The target was a DUF4267 domain-containing protein from an Actinomycetes bacterium.

Target sequence: MEDRELATLLGWTRIGVGAAFVMAPAKTSKLWMGENVDSVFTRMAGRTLGARDLALGVGLLTAIRRDSPARGWLEAGVLADSVDTFSATVGLRRLPKIRSLLFIAAGAGSVVAGRRLTGSGDLA

Starting nanobody, numbered sequentially along the chain: EVQLVESGGGLVQAGESLRLSCAASGSDIEYYTAGWYRQPPGKQREGVAAIHKNGRIGYAESVKGRFAISKANAKNTVYLQMNSLRPEDTAVYYCKVRDDDTPYWGQGTQVTVSS

In silico complex, binder last:
């Protein structure tokens, strides 16, 4: 998969995940956490997390479509994915282990992909 | 339809230079984003350098300062000047142009850098 295709996939993935959190924060959090965590705090946190991913995904895709530098959006995405992965790792003891390990693996994969893409000459 | 023909590849010693050329036909590349990709042995194709339609130039961090991309619109040709070559620069180098989302690729030219 070439750099531009991979970056486009990453952008759409962020939009999809972001939309799920914004539109159904409790249900989306349950898929990740494996337990009903519905509260005012969970809904607010889920929506703000979703908004973050939407903004990063829209920003990345817009930069790609307008032939603008995408490196900054990719770097911001790597930061977000790294913090998410770290948070899931720290919480592993109190979370469903299989789901949490899958999300940690996915987060690590996104960090690796994002770091590769920040080095791309096509996306600079 | 755009057709691309790369040339200038070969075997060189580390520290030497090569100039790759990509001659385009079928359309004026002035209005295209043009770039170079490379595929090292056993690795995925990676973007090396691009000249965007708006004139902005981007380089991979691994080649910044050593490689220079340019475009000669009168010759409908894209160049990649590769200086201070290293063994890790060994790859098949591909020319790519695109007008929006439709890419056109060359056949590739082998560059081998020995120590």
């Amino acid at each position: 998969m070439e750099d531009r295709e991979l970056a486009t996939l990453l952008g759409w993935t962020r939009i999809g995940v972001g939309a799920a959190f914004v539109m159904a924060p409790a249900k989306t959090s349950k898929l990740w956490m494996g337990e009903n965590v519905d509260s005012v705090f969970t809904r607010m946190a889920g929506r703000t997390l979703g908004a973050r991913d939407l903004a990063l995904g829209v920003g990345l895709l817009t930069a790609i479509r307008r032939d603008s530098p995408a490196r900054g959006w990719l770097e911001a995405g790597v930061l977000a994915d790294s913090v998410d992965t770290f948070s899931a790792t720290v919480g592993l003891r109190r979370l469903p282990k299989i789901r949490s390990l899958l999300f940690i693996a996915a987060g690590a994969g996104s960090v690796v992909a994002g770091r590769r893409l920040t080095g791309s000459g096509d996306l600079a | 339809e755009v057709q691309l023909v790369e040339s200038g590849g070969g075997l060189v010693q580390a520290g030497e230079s090569l100039r790759l050329s990509c001659a385009a036909s079928g359309s004026d590349i002035e209005y295209y984003t043009a770039g170079w990709y490379r595929q090292p042995p056993g690795k995925q194709r990676e973007g090396v350098a691009a000249i965007h339609k708006n004139g902005r130039i981007g380089y991979a961090e691994s080649v910044k300062g050593r490689f220079a991309i340019s475009k000669a619109n009168a010759k409908n040709t894209v160049y990649l000047q590769m200086n201070s070559l290293r063994p890790e620069d060994t790859a098949v180098y591909y020319c790519k142009v695109r007008d929006d989302d439709t890419p056109y690729w060359g056949q590739g030219t082998q560059v081998t850098v020995s120590s």

All structures and binding outcomes described here were computed rather than measured.

For this binder, p.Arg98Asp was predicted to hinder binding. In CDR3, Arg98 had formed salt bridges with the target's Asp67 and Asp122 and rested against its Arg4, despite their shared charge. The mutant had no reliable modelled pose, plausibly because a carboxylate now faced acidic partners. The starting design remained the incumbent, the best so far.

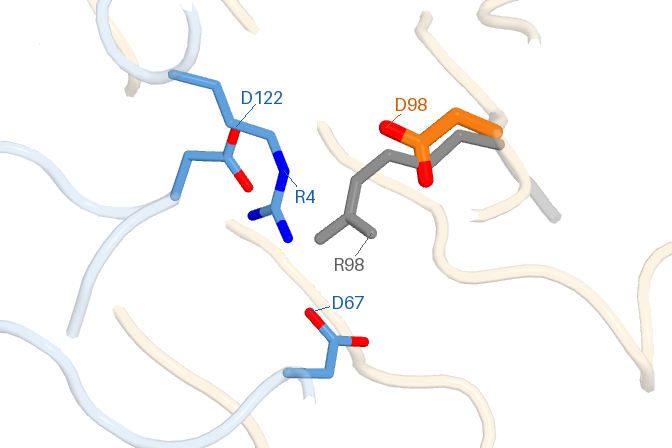
The p.Arg98Asp edit overlaid on the earlier pose, with the old side chain gray, the new one orange, and target Arg4, Asp67 and Asp122 blue. Only one of the repeated predictions is pictured each time, with dashes for its possible hydrogen bonds; the text follows the consensus of the predictions, so the two can differ.

In terms of predicted binding, p.Tyr59Leu was an improvement over the incumbent and was carried forward. This CDR2 position hydrogen-bonded through its backbone to the target's helical Arg71, with either side chain. Elsewhere, the binder's Arg56 lost a hydrogen bond to the backbone of target Ser68. These contacts did not explain the gain.

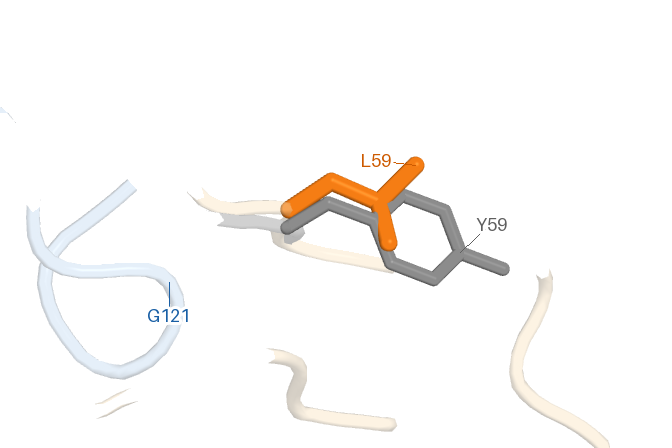
The p.Tyr59Leu edit with target Gly121.

With p.Arg56Pro, predicted binding suffered badly. Arg56 of CDR2 had hydrogen-bonded to the backbones of target Asp67 and Ala124 while lying against Ser68 and Pro69, spanning separate loops. Proline lacks that reach, donates no hydrogen bonds and constrains the backbone, any of which could explain why the mutant could not be placed confidently.

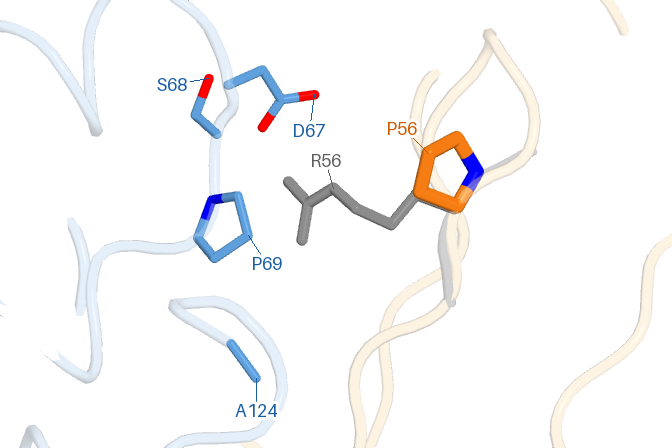
The p.Arg56Pro edit overlaid on the earlier pose, with target Asp67, Ser68, Pro69 and Ala124.

For binding to the target, p.Thr33Ile was computed to be very harmful. Thr33 in CDR1 had hydrogen-bonded to target Asp67, and the mutant had no dependable pose. Isoleucine keeps threonine's branched shape but swaps the hydroxyl for hydrocarbon, probably a poor neighbor for a carboxylate.

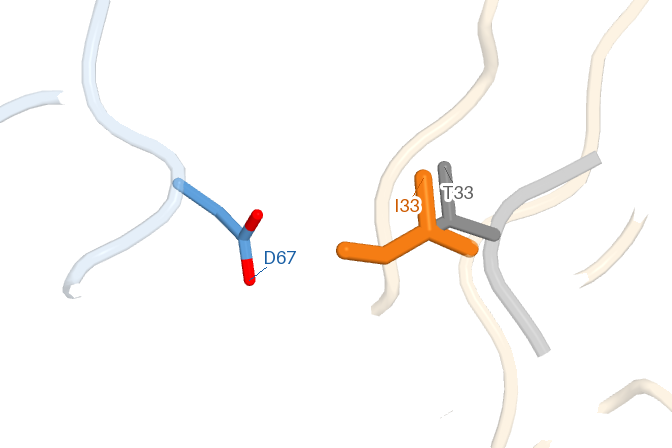
The p.Thr33Ile edit with target Asp67.

For this binder, p.Arg98Pro was expected to hinder binding severely. Proline could not recreate arginine's salt bridges to target Asp67 and Asp122, and no convincing complex emerged. It may also have distorted CDR3, but the missing positive charge was the feature it shared with aspartate.

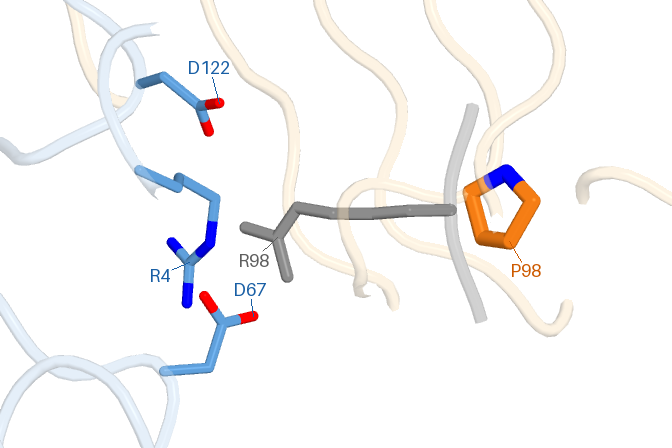
The p.Arg98Pro edit overlaid on the earlier pose, with target Arg4, Asp67 and Asp122.

In terms of modelled binding, p.Arg98His was a long step backward from the incumbent. Histidine can donate hydrogen bonds, but it is shorter than arginine and mostly uncharged at neutral pH. It apparently could not link target Asp67 and Asp122, and the pose became uncertain.

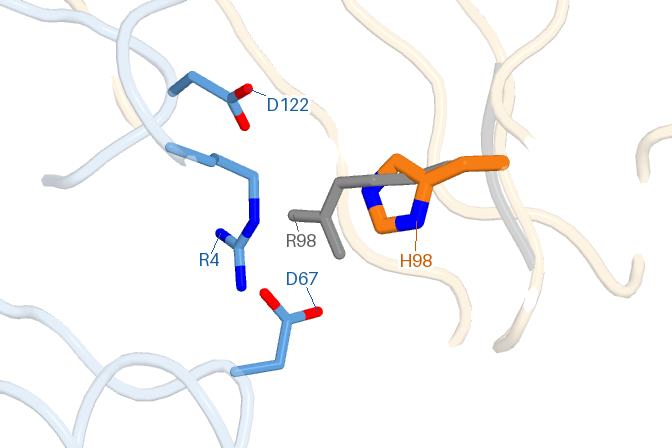
The p.Arg98His edit overlaid on the earlier pose, with target Arg4, Asp67 and Asp122.

With p.Pro103Val, predicted binding improved, and the mutant became the incumbent. Pro103 in CDR3 had only grazed target Glu2, and valine made no consistent contact with the target. The benefit may have come from freeing the loop's backbone from the proline ring, although the contacts could not establish this.

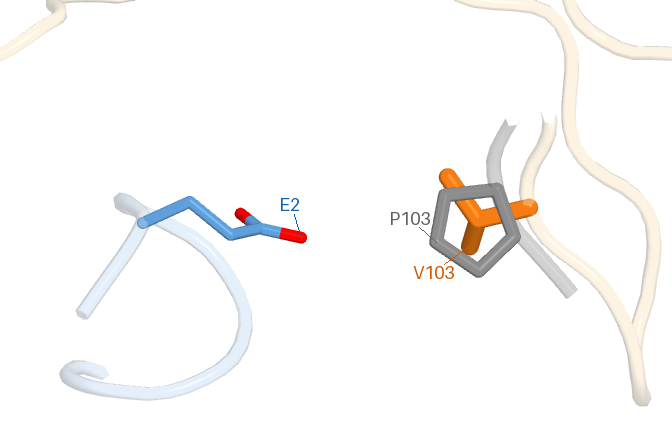
The p.Pro103Val edit with target Glu2.

For binding to the target, p.Gly58Arg was predicted to be highly detrimental. Gly58 in CDR2 had lightly brushed Gly121 and Ala124 in the target's C-terminal tail. The mutant yielded no trustworthy pose, suggesting that a long side chain had no room where the chains passed so close.

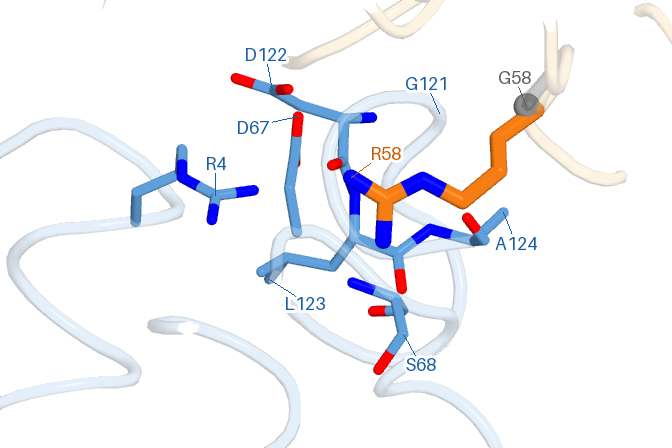
The p.Gly58Arg edit overlaid on the earlier pose, with target Arg4, Asp67, Ser68 and Gly121 through Ala124.

For this binder, p.Arg98Ser was computed to weaken binding greatly. Serine removed the like-charge pairing with target Arg4, but also the salt bridges to Asp67 and Asp122, and the mutant could not be positioned reliably. Arginine's attraction to the aspartates seemed to outweigh any repulsion.

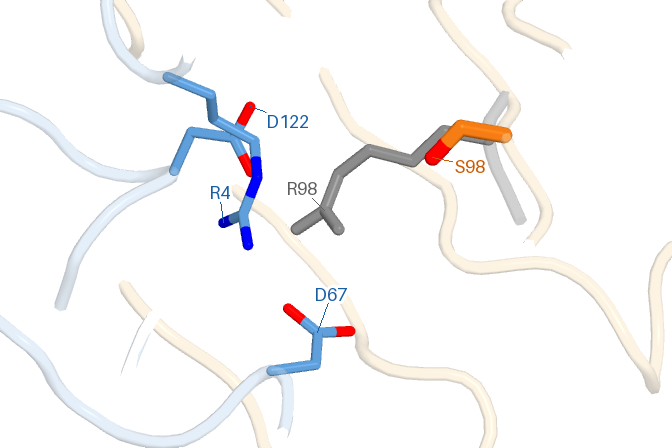
The p.Arg98Ser edit overlaid on the earlier pose, with target Arg4, Asp67 and Asp122.

In terms of predicted binding, p.Asp101Tyr fell far behind the incumbent. Asp101 in CDR3 had made no persistent target contact, yet replacing it left no credible pose. The contacts offered no explanation, though the aspartate may have helped shape the loop that presented Arg98.

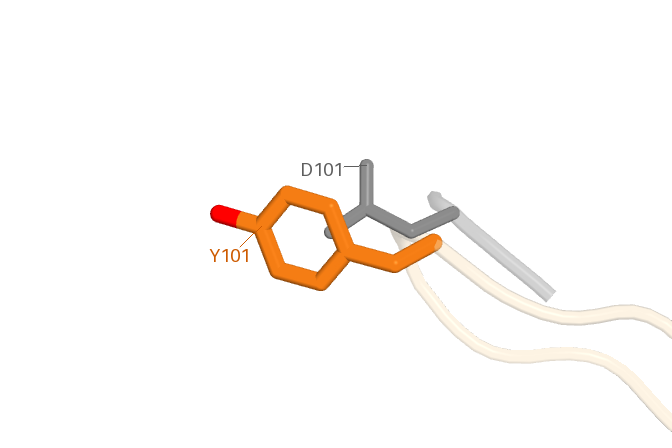
The p.Asp101Tyr edit overlaid on the earlier pose, with no target residue close enough to draw.

With p.Thr33Ser, modelled binding suffered heavily. Serine retained a hydroxyl that could in principle bond to target Asp67, but the mutant's placement was unreliable. Together with the isoleucine result, this suggested that the site needed both the hydroxyl and the branched shape, with threonine's methyl perhaps holding the hydroxyl in position.

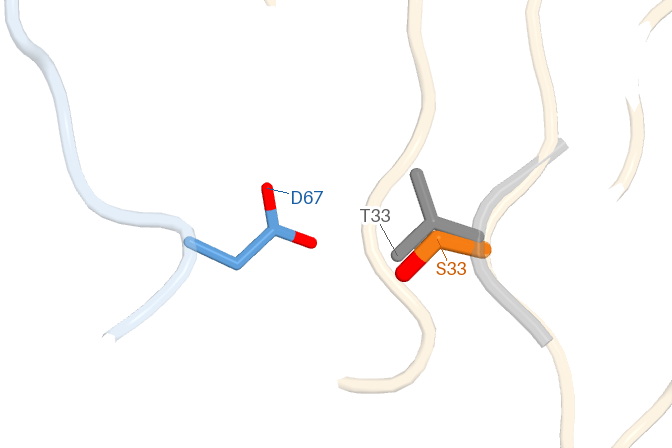
The p.Thr33Ser edit overlaid on the earlier pose, with target Asp67.

For binding to the target, p.Leu59Tyr was predicted to be harmful. Restoring the original tyrosine left the backbone hydrogen bond to target Arg71 intact, so the contacts again did not distinguish the residues. The preference for leucine had nevertheless held in both directions, and Leu59 stayed.

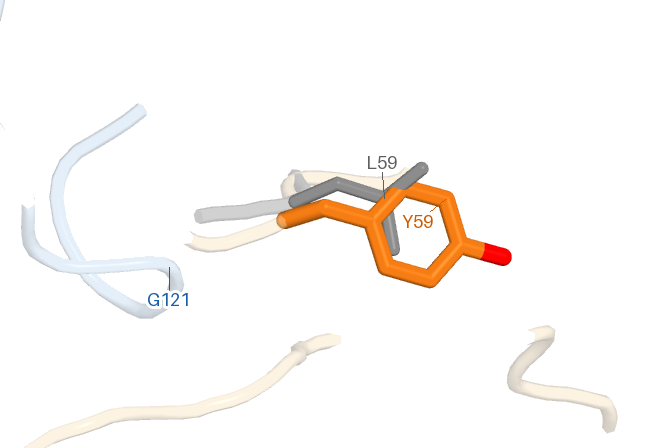
The p.Leu59Tyr edit with target Gly121.

For this binder, p.His52Arg was predicted to help binding greatly, and it was carried forward. His52 in CDR2 had hydrogen-bonded to and leaned against target Asp67. Arginine kept that packing, formed a salt bridge with Asp67 and reached the backbones of Asp122 and Ala124 with hydrogen bonds. Its length and charge probably let it tie the Asp67 loop to the tail, outweighing its proximity to the target's positive Arg4.

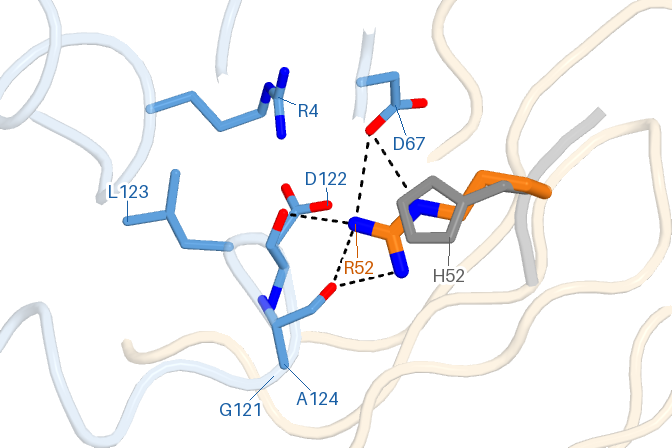
The p.His52Arg edit with target Arg4, Asp67 and Gly121 through Ala124.

In terms of computed binding, p.Gly58Asp was a major step backward from the incumbent. Glycine's slight contact with target Gly121 and Ala124 gave way to an unresolved pose. Since side chains of opposite charge had now fared badly here, crowding or a need for glycine's backbone flexibility seemed likelier than an electrostatic cause.

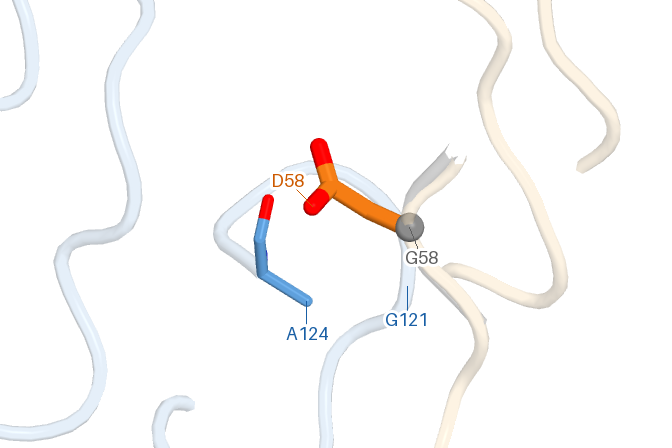
The p.Gly58Asp edit overlaid on the earlier pose, with target Gly121 and Ala124.

With p.Ala50Leu, predicted binding suffered sharply. Ala50 in CDR2 had just skimmed target Gly121 and Asp122. Leucine pressed against Asp122, while the binder's Arg52 gained a hydrogen bond to the Asp67 backbone and contact with Pro69. However, framework Tyr37 lost its hydrogen bond to target Glu2 and its packing against Asp3, and the backbone of framework Arg45 lost its bond to target Arg116. The added bulk apparently shifted the binder, gaining local contacts at the framework's expense.

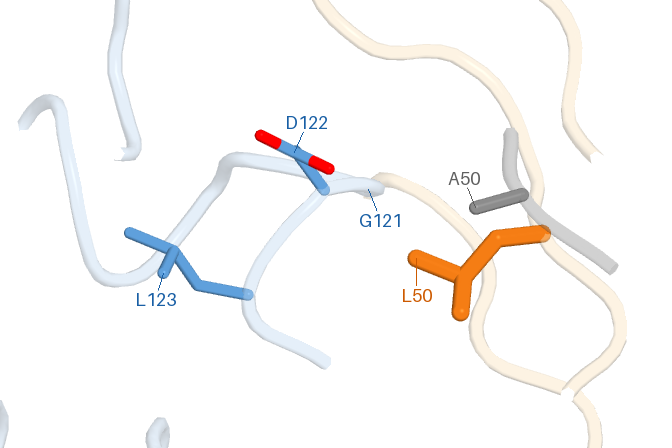
The p.Ala50Leu edit with target Gly121, Asp122 and Leu123.

For binding to the target, p.Arg52Val was expected to be very damaging. Short, nonpolar valine could supply neither the salt bridge to target Asp67 nor the hydrogen bonds to the tail, and no well-defined complex was obtained. This fitted a position that favored a long, positive hydrogen-bond donor.

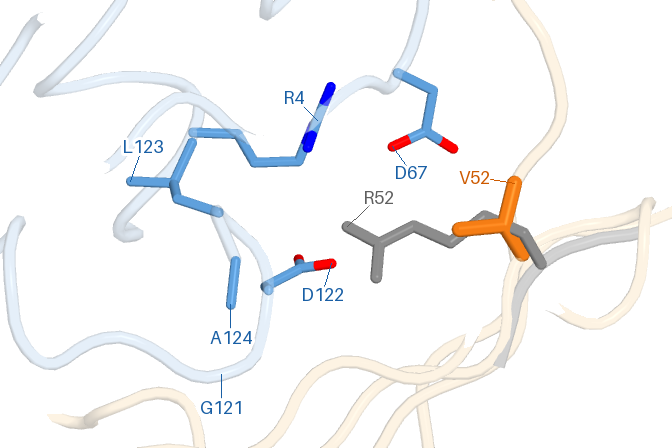
The p.Arg52Val edit overlaid on the earlier pose, with target Arg4, Asp67 and Gly121 through Ala124.

For this binder, now carrying Arg52, p.Arg98Asp was predicted to hinder binding severely. This time a pose was obtained, but Asp98 made no lasting target contact in place of arginine's bridges to Asp67 and Asp122. The binder's Arg52 picked up a salt bridge to Asp122 while losing its bond to the Ala124 backbone, and Tyr37 lost its bond to target Glu2. One arginine seemingly could not do the work of both.

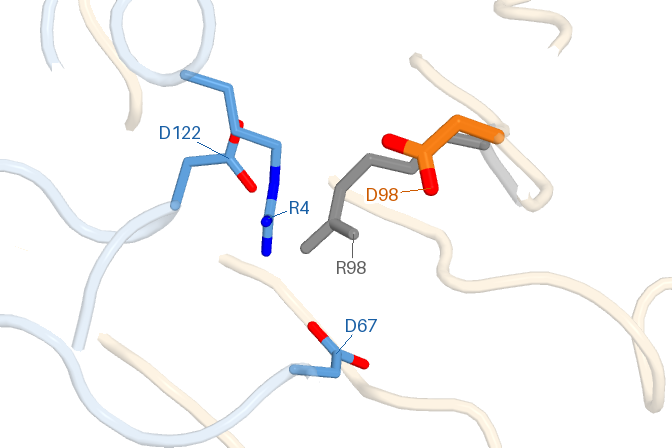
The p.Arg98Asp edit with target Arg4, Asp67 and Asp122.

In terms of predicted binding, p.Gly58Asn was a large step down from the incumbent. Even a neutral side chain, placed where glycine had skirted target Gly121 and Ala124, left the pose in doubt. As with arginine and aspartate, limited space or backbone strain was the likely cause.

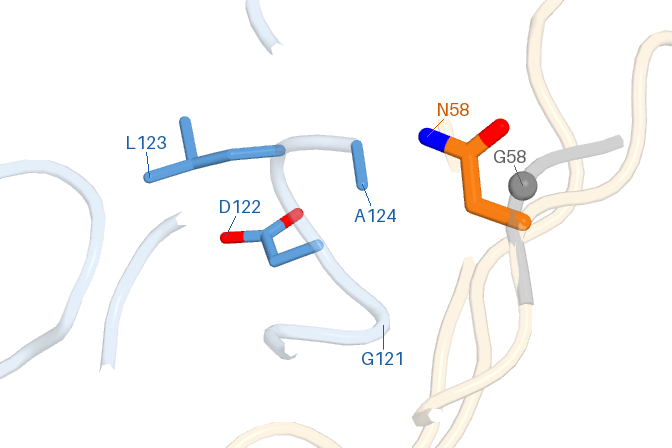
The p.Gly58Asn edit with target Gly121, Asp122, Leu123 and Ala124.

The best design combined p.His52Arg, p.Tyr59Leu and p.Pro103Val. It had a confidently modelled interface and was predicted to bind far better than the starting nanobody.

Final sequence: EVQLVESGGGLVQAGESLRLSCAASGSDIEYYTAGWYRQPPGKQREGVAAIRKNGRIGLAESVKGRFAISKANAKNTVYLQMNSLRPEDTAVYYCKVRDDDTVYWGQGTQVTVSS

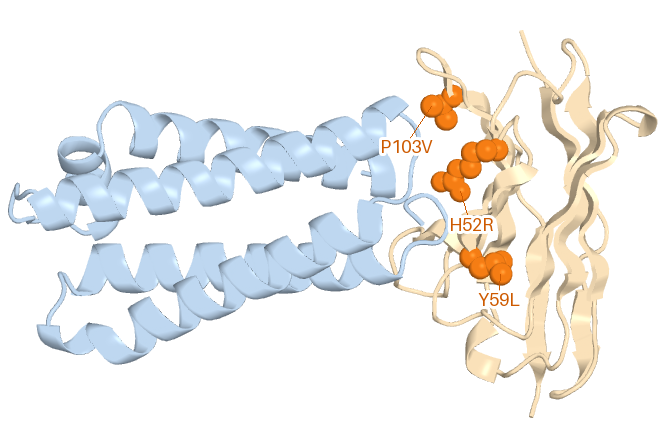
The whole final complex, with the target pale blue, the binder pale orange and the side chains that differ from the start as orange spheres.

Overall, the predictions favored long, positive side chains around the target's Asp67 loop and C-terminal tail. On the binder, that meant Arg98 bridging Asp67 and Asp122, Arg52 pairing with Asp67 while bonding to the tail's backbone, and Arg56 bonding to the backbone of both segments. Position 33 favored threonine as a partner for Asp67. Leu59 and Val103 were also preferred, for reasons the contacts left open.

Other modelled contacts were never tested by edits. The binder's Lys96 formed salt bridges with target Glu2 and Asp122, and its Tyr37 hydrogen-bonded to the same residues. Framework Gln44 and Arg45 engaged target Arg116, Gly47 bonded to Asp3 and Gly121, Glu61 paired with Arg71, and Trp105 lay against Glu2.

The predictions argued against replacing the binder's arginines with shorter neutral or acidic residues, adding bulk at Ala50 or Gly58 beside the tail, and exchanging Asp101 for tyrosine. They favored reaching the target's aspartates with positive charge while leaving its tail room to lie against the binder.